# Tuning a minibinder, one mutant at a time

The target is the positive response regulator for colanic capsule biosynthesis from Burkholderiales.

Target sequence: MKKQTVILADDHPLILMGLRDLVEKDASFELLGAVSSSTALVSLMRDAEPDMVITDYSMPGDETYGDGIRMIKYLIRHFPNTKILTMTMMSNPMIISALYDAGVYAVIRKSDDPAEFIAALHILRLGRKYYPPSFQKESKANERTKFIGERINSLSPKEFEVLRYFIQGKPIMQVALHLNRSIKTVSGQKIAAMHKLNVKTDQELIAFCLETGLFQ

Starting binder sequence: SEEEDRKMLRKLRELAELLRSQFAKVEDPELRAWLLEKTEEQFAIVDNAGRGAKRAHRSMLRFLYRAERMLKRRKADPEFTMLFSFRLYGFRAQ

Co-folded model of the target and the binder:
């Protein structure tokens, strides 16, 4: 089989170093680079056109491409010949199902046995999607999961970051200070996000984020 | 080979540098001090290894297992402990 090219993206240095070592040990793969932001990932993907990308689901702070399912869908649309494996701390099956529906080839939890990572890469090398046994039942027929994924994907990176800090319990003024934006701008971004998520109250917004595990 | 030994020692030194920066963030001052002291011992082993790259690798592996156990026993930050365990697994697989 032909040697596959790989890019790694994660903002946790211990994970990047561990993944680098696993990939470099395996002669089936060639590591092209390891980066710690969505912007660096997109730039390197444009230059290198890798066969595979292993990316963290959550890489906060990137206002150009964001993170989460919106960033993942961007990668799939703009790099259709690259297979995406997502690493995540998250265990919420609705988000994992949404990732597979978006076209991700594998989702691996960082808490899972790291041997699953190497196994997944070899399955992807065969052109097949890798499904951890624990998630297979949930990915198949959940119309609600597809609908939720579409709404989440409609959020801009700036709206996504407003929600990230708002659900931590920060008042809008504190969110605005933290993000270096005006209160008017942050309030508008929160309202726009609520419209996109089809929630009408702050309580519904908080419940939506908790139930979907959007930030966890 | 001699090239493989140099590459292994370079990677061990890179790991020691990362551990120094990550362990400095550990909140428990007694655990932090122990982790940093042992990390400095690994620097010394790596820097004085010569052709003993495999011995230096085994020393680092023993330290990583011991560090993981201490992180768990002292109830260090669970997220950090999980990330550390992932790194240990990757190191062990070599």

Every structure and effect on binding described here comes from computation, not from experiment.

## 1. p.Gln22Leu

Problem: Gln22, in the binder's first helix, rests against target Leu14. Would ordering p.Gln22Leu give me a better predicted binder than the starting design?

Solution: No, a worse one is predicted, so the starting design remains the current lead. The mutant cannot be placed reliably on the target, which leaves no contacts to explain the loss.

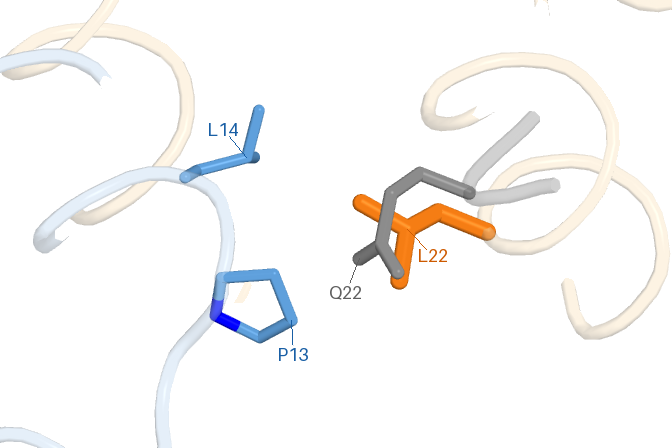
p.Gln22Leu beside target Pro13 and Leu14, with the old side chain in gray, the new one in orange and target residues in blue. Here and below, any dashes link polar atoms that lie close in one sampled model; the text follows the consensus of the predictions, so the two can differ.

## 2. p.Leu83Gln

Problem: Leu83, in the binder's fourth helix, touches target His12, Leu14 and Ile15. Does p.Leu83Gln weaken the modelled interaction?

Solution: No, the predicted interaction tightens greatly, and this mutant becomes the current lead. Gln83 keeps the same neighbours, while binder Tyr89 gains target Leu22 and binder Met82 loses target Ser111. An amide may suit this partly polar spot beside His12 better than pure hydrocarbon does.

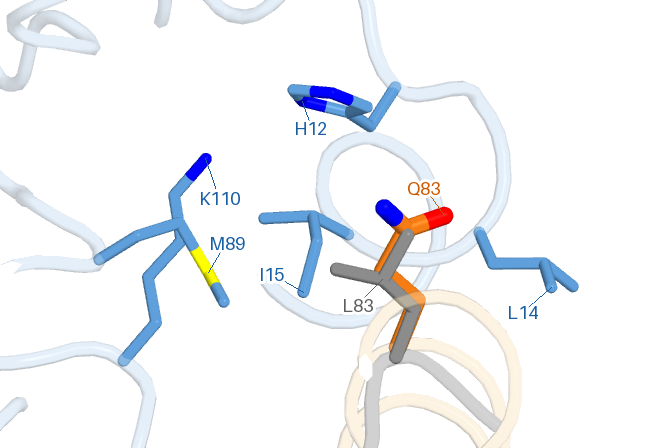
p.Leu83Gln with target His12, Leu14, Ile15, Met89 and Lys110.

## 3. p.Lys11Asn

Problem: Binder Lys11, in helix 1, forms a salt bridge with target Glu24. Could you tell me whether p.Lys11Asn improves predicted affinity?

Solution: No, computed affinity is steady, and Lys11 stays. The shorter, neutral asparagine makes no lasting contact with the target, which suggests the bridge contributes little.

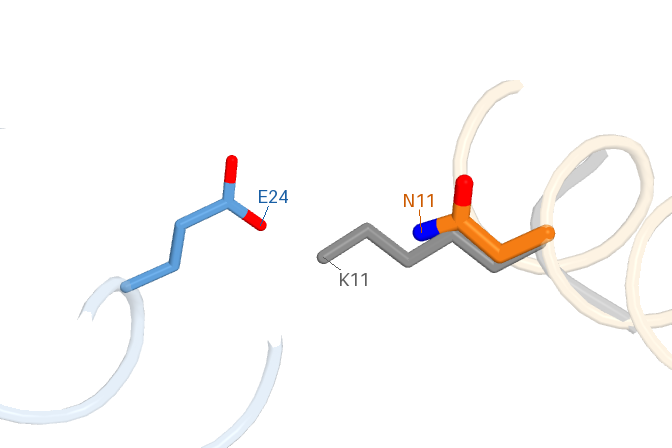
p.Lys11Asn with target Glu24.

## 4. p.Ser21Glu

Problem: Binder Ser21 sits in helix 1 without a consistent partner on the target. Would ordering p.Ser21Glu get me a better predicted binder?

Solution: No, an equivalent one is expected, so the current lead stands. Glutamate finds no partner either, probably leaving its charge with little influence on the interface.

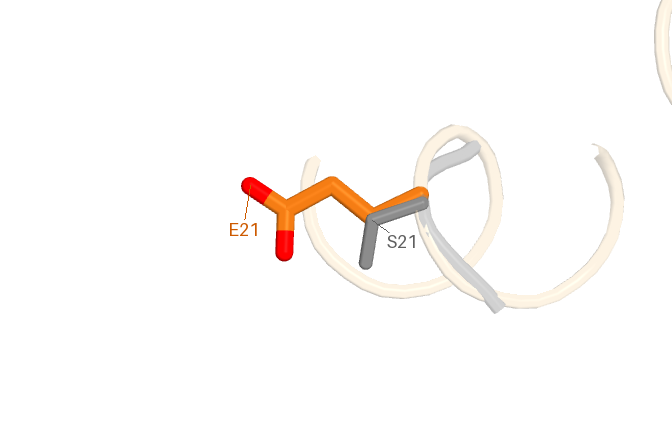
p.Ser21Glu, with no target residue near enough to draw.

## 5. p.Tyr89Phe

Problem: Binder Tyr89, in helix 4, lies against target Leu22, Pro114 and Ala115. Does p.Tyr89Phe weaken the computed interaction?

Solution: Yes, the interaction is predicted to weaken, and tyrosine is kept. Phenylalanine touches the same residues, so the contacts do not reveal why removing the hydroxyl matters here.

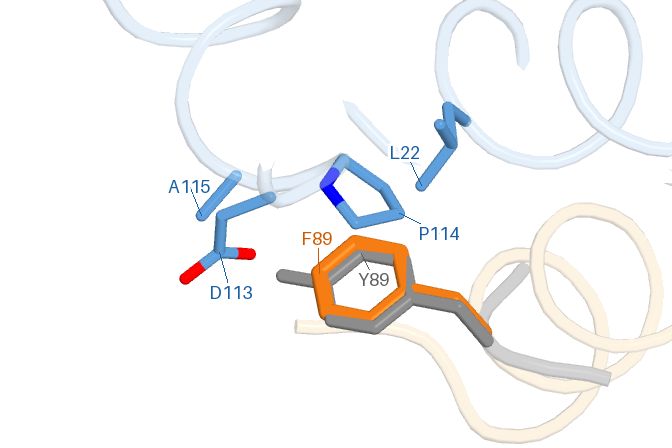
p.Tyr89Phe with target Leu22, Asp113, Pro114 and Ala115.

## 6. p.Leu19Lys

Problem: Binder Leu19, in helix 1, only grazes target Leu14. Can you say whether p.Leu19Lys improves modelled affinity?

Solution: No, predicted affinity drops sharply, and the replacement is set aside. No dependable bound arrangement emerges. The leucine may help hold the binder's helices together, or a charge may be unwelcome so near the target's hydrophobic Leu14.

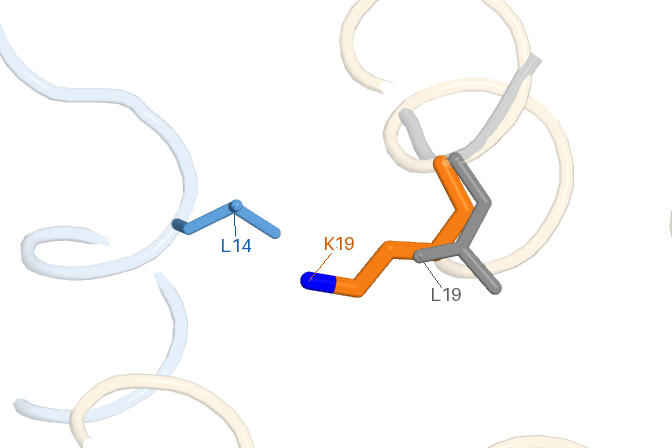
p.Leu19Lys near target Leu14, with the mutant overlaid on the current lead's pose.

## 7. p.Phe80Ala and p.Phe86His

Problem: In binder helix 4, Phe80 touches target Leu14, while Phe86 nestles among target Ile15, Gly18, Leu19, Leu22, Met87 and Pro114. Would ordering p.Phe80Ala with p.Phe86His give me a better predicted binder?

Solution: No, the prediction is for a far worse binder, and neither replacement is kept. The mutant's position on the target is uncertain. Both changes remove hydrophobic surface, a plausible cause, but this pair alone cannot divide the blame.

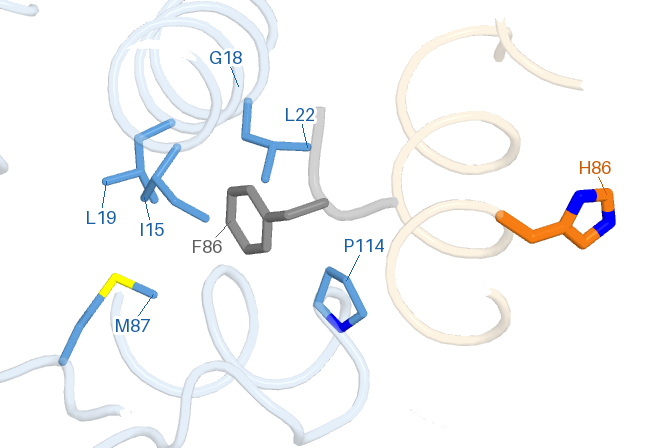
p.Phe86His overlaid on the current lead's pose, with target Ile15, Gly18, Leu19, Leu22, Met87 and Pro114.

## 8. p.Phe86His

Problem: Binder Phe86 occupies that same hydrophobic pocket, and this time binder Phe80 is left in place. Does p.Phe86His alone weaken the modelled interaction?

Solution: Yes, the predicted interaction is much weaker, so Phe86 stays. Histidine retains only target Ile15 and Pro114, and binder Tyr89 loses target Leu22. Binder Glu79 gains a hydrogen bond to target His12 and binder Arg87 reaches target Gly18, without making up the difference. The smaller, more polar ring probably fills this greasy pocket poorly.

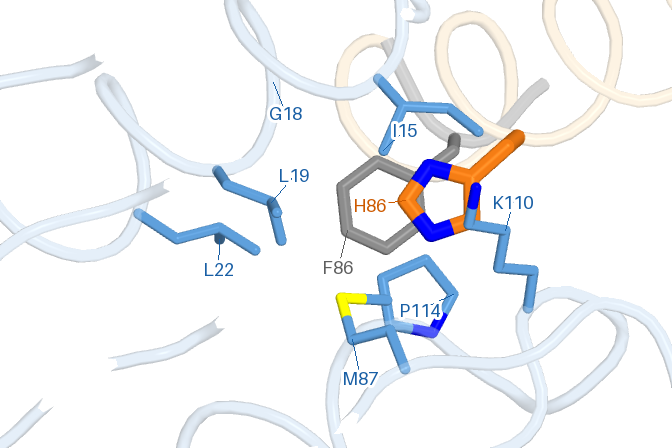
p.Phe86His with target Ile15, Gly18, Leu19, Leu22, Met87, Lys110 and Pro114.

## 9. p.Phe80Trp and p.Tyr89Glu

Problem: Binder Phe80 meets target Leu14, and binder Tyr89 covers target Leu22, Pro114 and Ala115. Could you tell me whether p.Phe80Trp with p.Tyr89Glu improves predicted affinity?

Solution: No, computed affinity falls steeply, and both are dropped. The complex cannot be modelled with confidence. Tryptophan may be too bulky, or glutamate may sit badly on a nonpolar patch, but neither is tested alone.

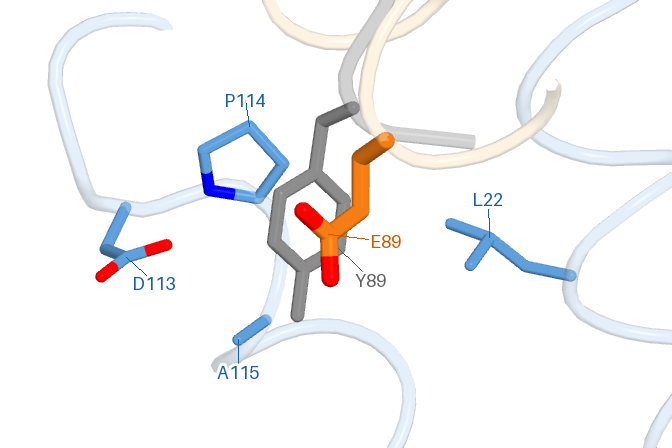
p.Tyr89Glu with target Leu22, Asp113, Pro114 and Ala115.

## 10. p.Arg87Tyr

Problem: Binder Arg87, in helix 4, lies along target Leu14 and Met17 and forms a salt bridge with target Asp21. Would ordering p.Arg87Tyr give me a better predicted binder than I have now?

Solution: Yes, a better binder is predicted, and it becomes the current lead. Tyr87 keeps target Leu14 and Met17, adds Gly18 and hydrogen-bonds to Asp21. Binder Gln22 and Gln83 lose target Leu14, and binder Tyr89 loses target Leu22. A neutral ring likely suits this mostly nonpolar stretch of target helix better than arginine does.

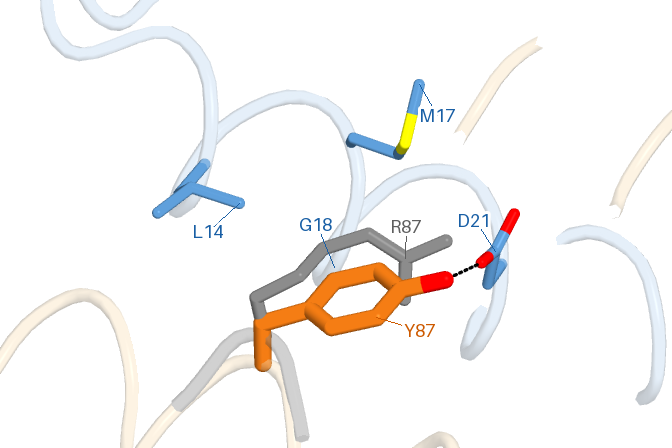
p.Arg87Tyr with target Leu14, Met17, Gly18 and Asp21.

## 11. p.Tyr87Ser

Problem: Binder Tyr87 now spans target Leu14, Met17, Gly18 and Asp21. Does p.Tyr87Ser weaken the computed interaction?

Solution: Yes, it weakens the predicted interaction, so the current lead is unchanged. Serine touches only target Leu14 and Ile15. Binder Phe80 loses target Leu14, and binder Phe86 loses target Gly18 and Leu19. In exchange, binder Gln22 regains target Leu14, while binder Gln83 meets target Met89 and hydrogen-bonds to target Lys110. Serine seems too small and polar to cover the surface that tyrosine does.

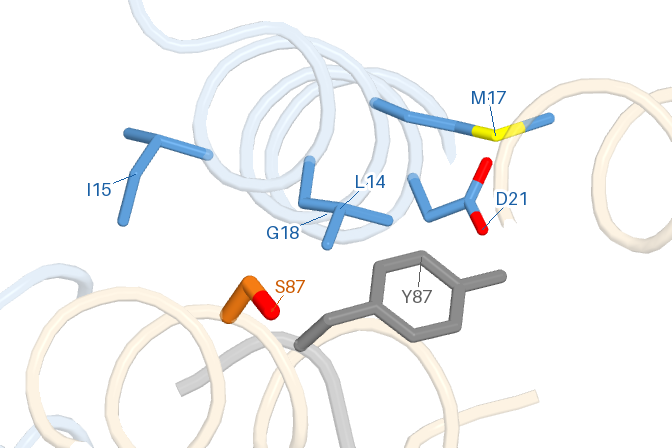
p.Tyr87Ser with target Leu14, Ile15, Met17, Gly18 and Asp21.

## 12. p.Tyr89Phe alongside Tyr87

Problem: In the current lead, binder Tyr89 touches just target Pro114 and Ala115. Can you say whether p.Tyr89Phe improves modelled affinity in this setting?

Solution: No, predicted affinity holds steady, and Tyr89 remains. Phenylalanine keeps those contacts and adds target Ile118, which might offset the missing hydroxyl. The same replacement is a loss in mutant 5, so its effect appears to depend on its neighbours.

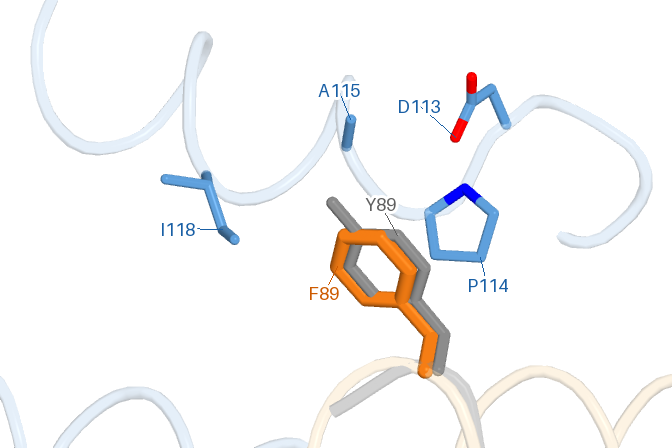
p.Tyr89Phe with target Asp113, Pro114, Ala115 and Ile118.

## 13. p.Gln94Arg

Problem: Gln94, in the loop that ends the binder, brushes target Asp21 and Lys25. Would ordering p.Gln94Arg get me a better predicted binder?

Solution: No, it is computed to be equivalent, and glutamine stays. Arginine leans on target Lys25 without forming a salt bridge to Asp21. A chain end may be too mobile to contribute much.

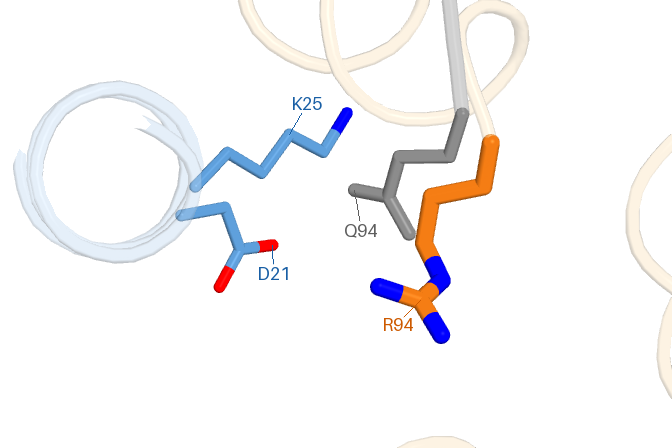
p.Gln94Arg with target Asp21 and Lys25.

## 14. p.Arg10Ala and p.Tyr87Met

Problem: Binder Arg10, in helix 1, has no stable target contact. Binder Tyr87 covers target Leu14, Met17 and Gly18 and hydrogen-bonds to Asp21. Do p.Arg10Ala and p.Tyr87Met together weaken the modelled interaction?

Solution: No, the predicted interaction becomes far tighter, and both replacements enter the current lead. Binder Met87 touches target Leu14 and Met17, giving up Gly18 and the hydrogen bond. Binder Gln22 and Gln83 recover target Leu14, and binder Tyr89 recovers target Leu22. Flexible methionine may let its neighbours settle, and alanine may steady helix 1, but their effects cannot be separated here.

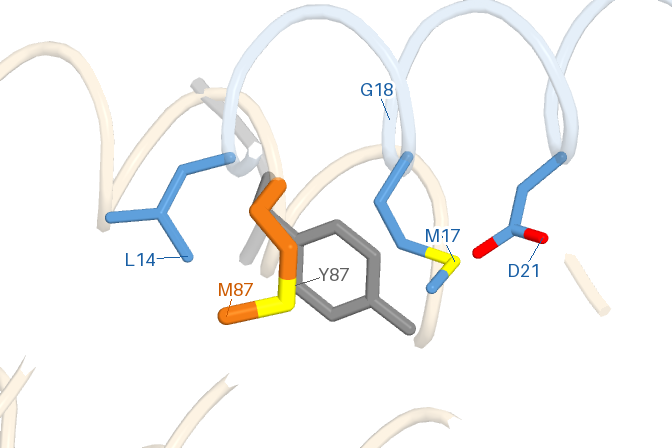
p.Tyr87Met with target Leu14, Met17, Gly18 and Asp21.

## 15. p.Glu14Phe

Problem: Binder Glu14, in helix 1, touches target Met17 and forms a salt bridge with target Arg20. Could you tell me whether p.Glu14Phe improves predicted affinity?

Solution: No, computed affinity is about the same, so Glu14 is retained. Phenylalanine loses the bridge but keeps target Met17, which binder Leu15 now also reaches. Extra hydrophobic contact may balance the lost charge pair.

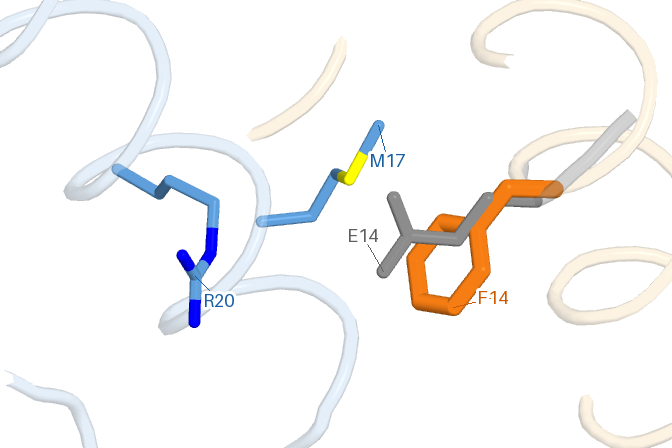
p.Glu14Phe with target Met17 and Arg20.

## 16. p.Gln94Ile

Problem: Binder Gln94 now rests on target Asp21 and hydrogen-bonds to its backbone. Does p.Gln94Ile weaken the computed interaction?

Solution: No, the predicted interaction is essentially unaffected, and the current lead stands. Isoleucine still touches Asp21 but loses the hydrogen bond, which suggests that bond is worth little.

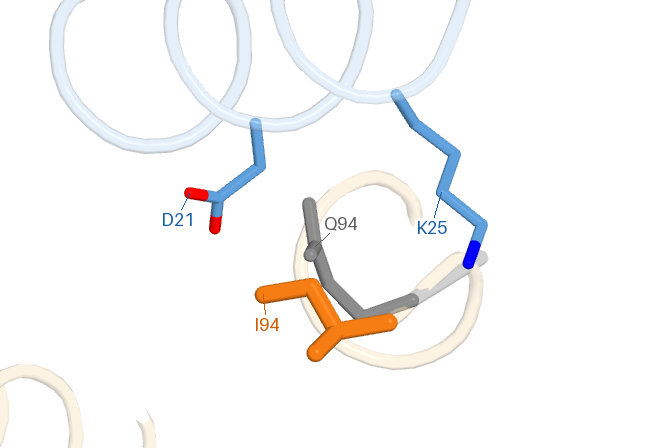
p.Gln94Ile with target Asp21 and Lys25.

## What this target wants from a binder

The best design is mutant 14, which carries p.Arg10Ala, p.Leu83Gln and p.Arg87Met relative to the start. It is predicted to bind far better than the starting design, with a confidently modelled interface.

Final binder sequence: SEEEDRKMLAKLRELAELLRSQFAKVEDPELRAWLLEKTEEQFAIVDNAGRGAKRAHRSMLRFLYRAERMLKRRKADPEFTMQFSFMLYGFRAQ

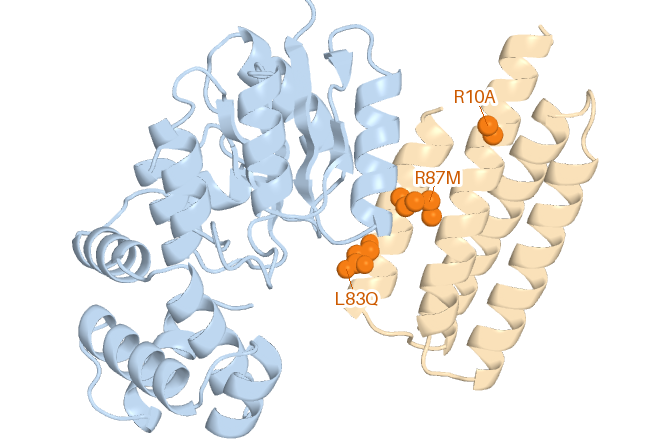
The whole final complex, with the target in pale blue, the binder in pale orange and side chains that differ from the start as orange spheres.

The predictions favor a largely hydrophobic interface carried by binder helix 4. Position 86 wants a nonpolar ring such as phenylalanine for the pocket lined by target Ile15, Gly18, Leu19, Leu22, Met87 and Pro114. Binder position 87 does best with a sizeable, uncharged side chain over target Leu14 and Met17: tyrosine beats arginine and serine, and methionine features in the best design, though only tested with p.Arg10Ala. At binder position 89, tyrosine is the safest choice beside target Pro114 and Ala115.

More grease is not always favored, since glutamine beats leucine at binder positions 22 and 83, both next to target Leu14. The outlying polar contacts of binder Lys11, Glu14 and Gln94 can each be traded away with little predicted effect.

In the binder, the predictions argue against histidine at 86, serine at 87 and lysine at 19. They also suggest keeping Phe80, although it is only ever changed alongside another residue.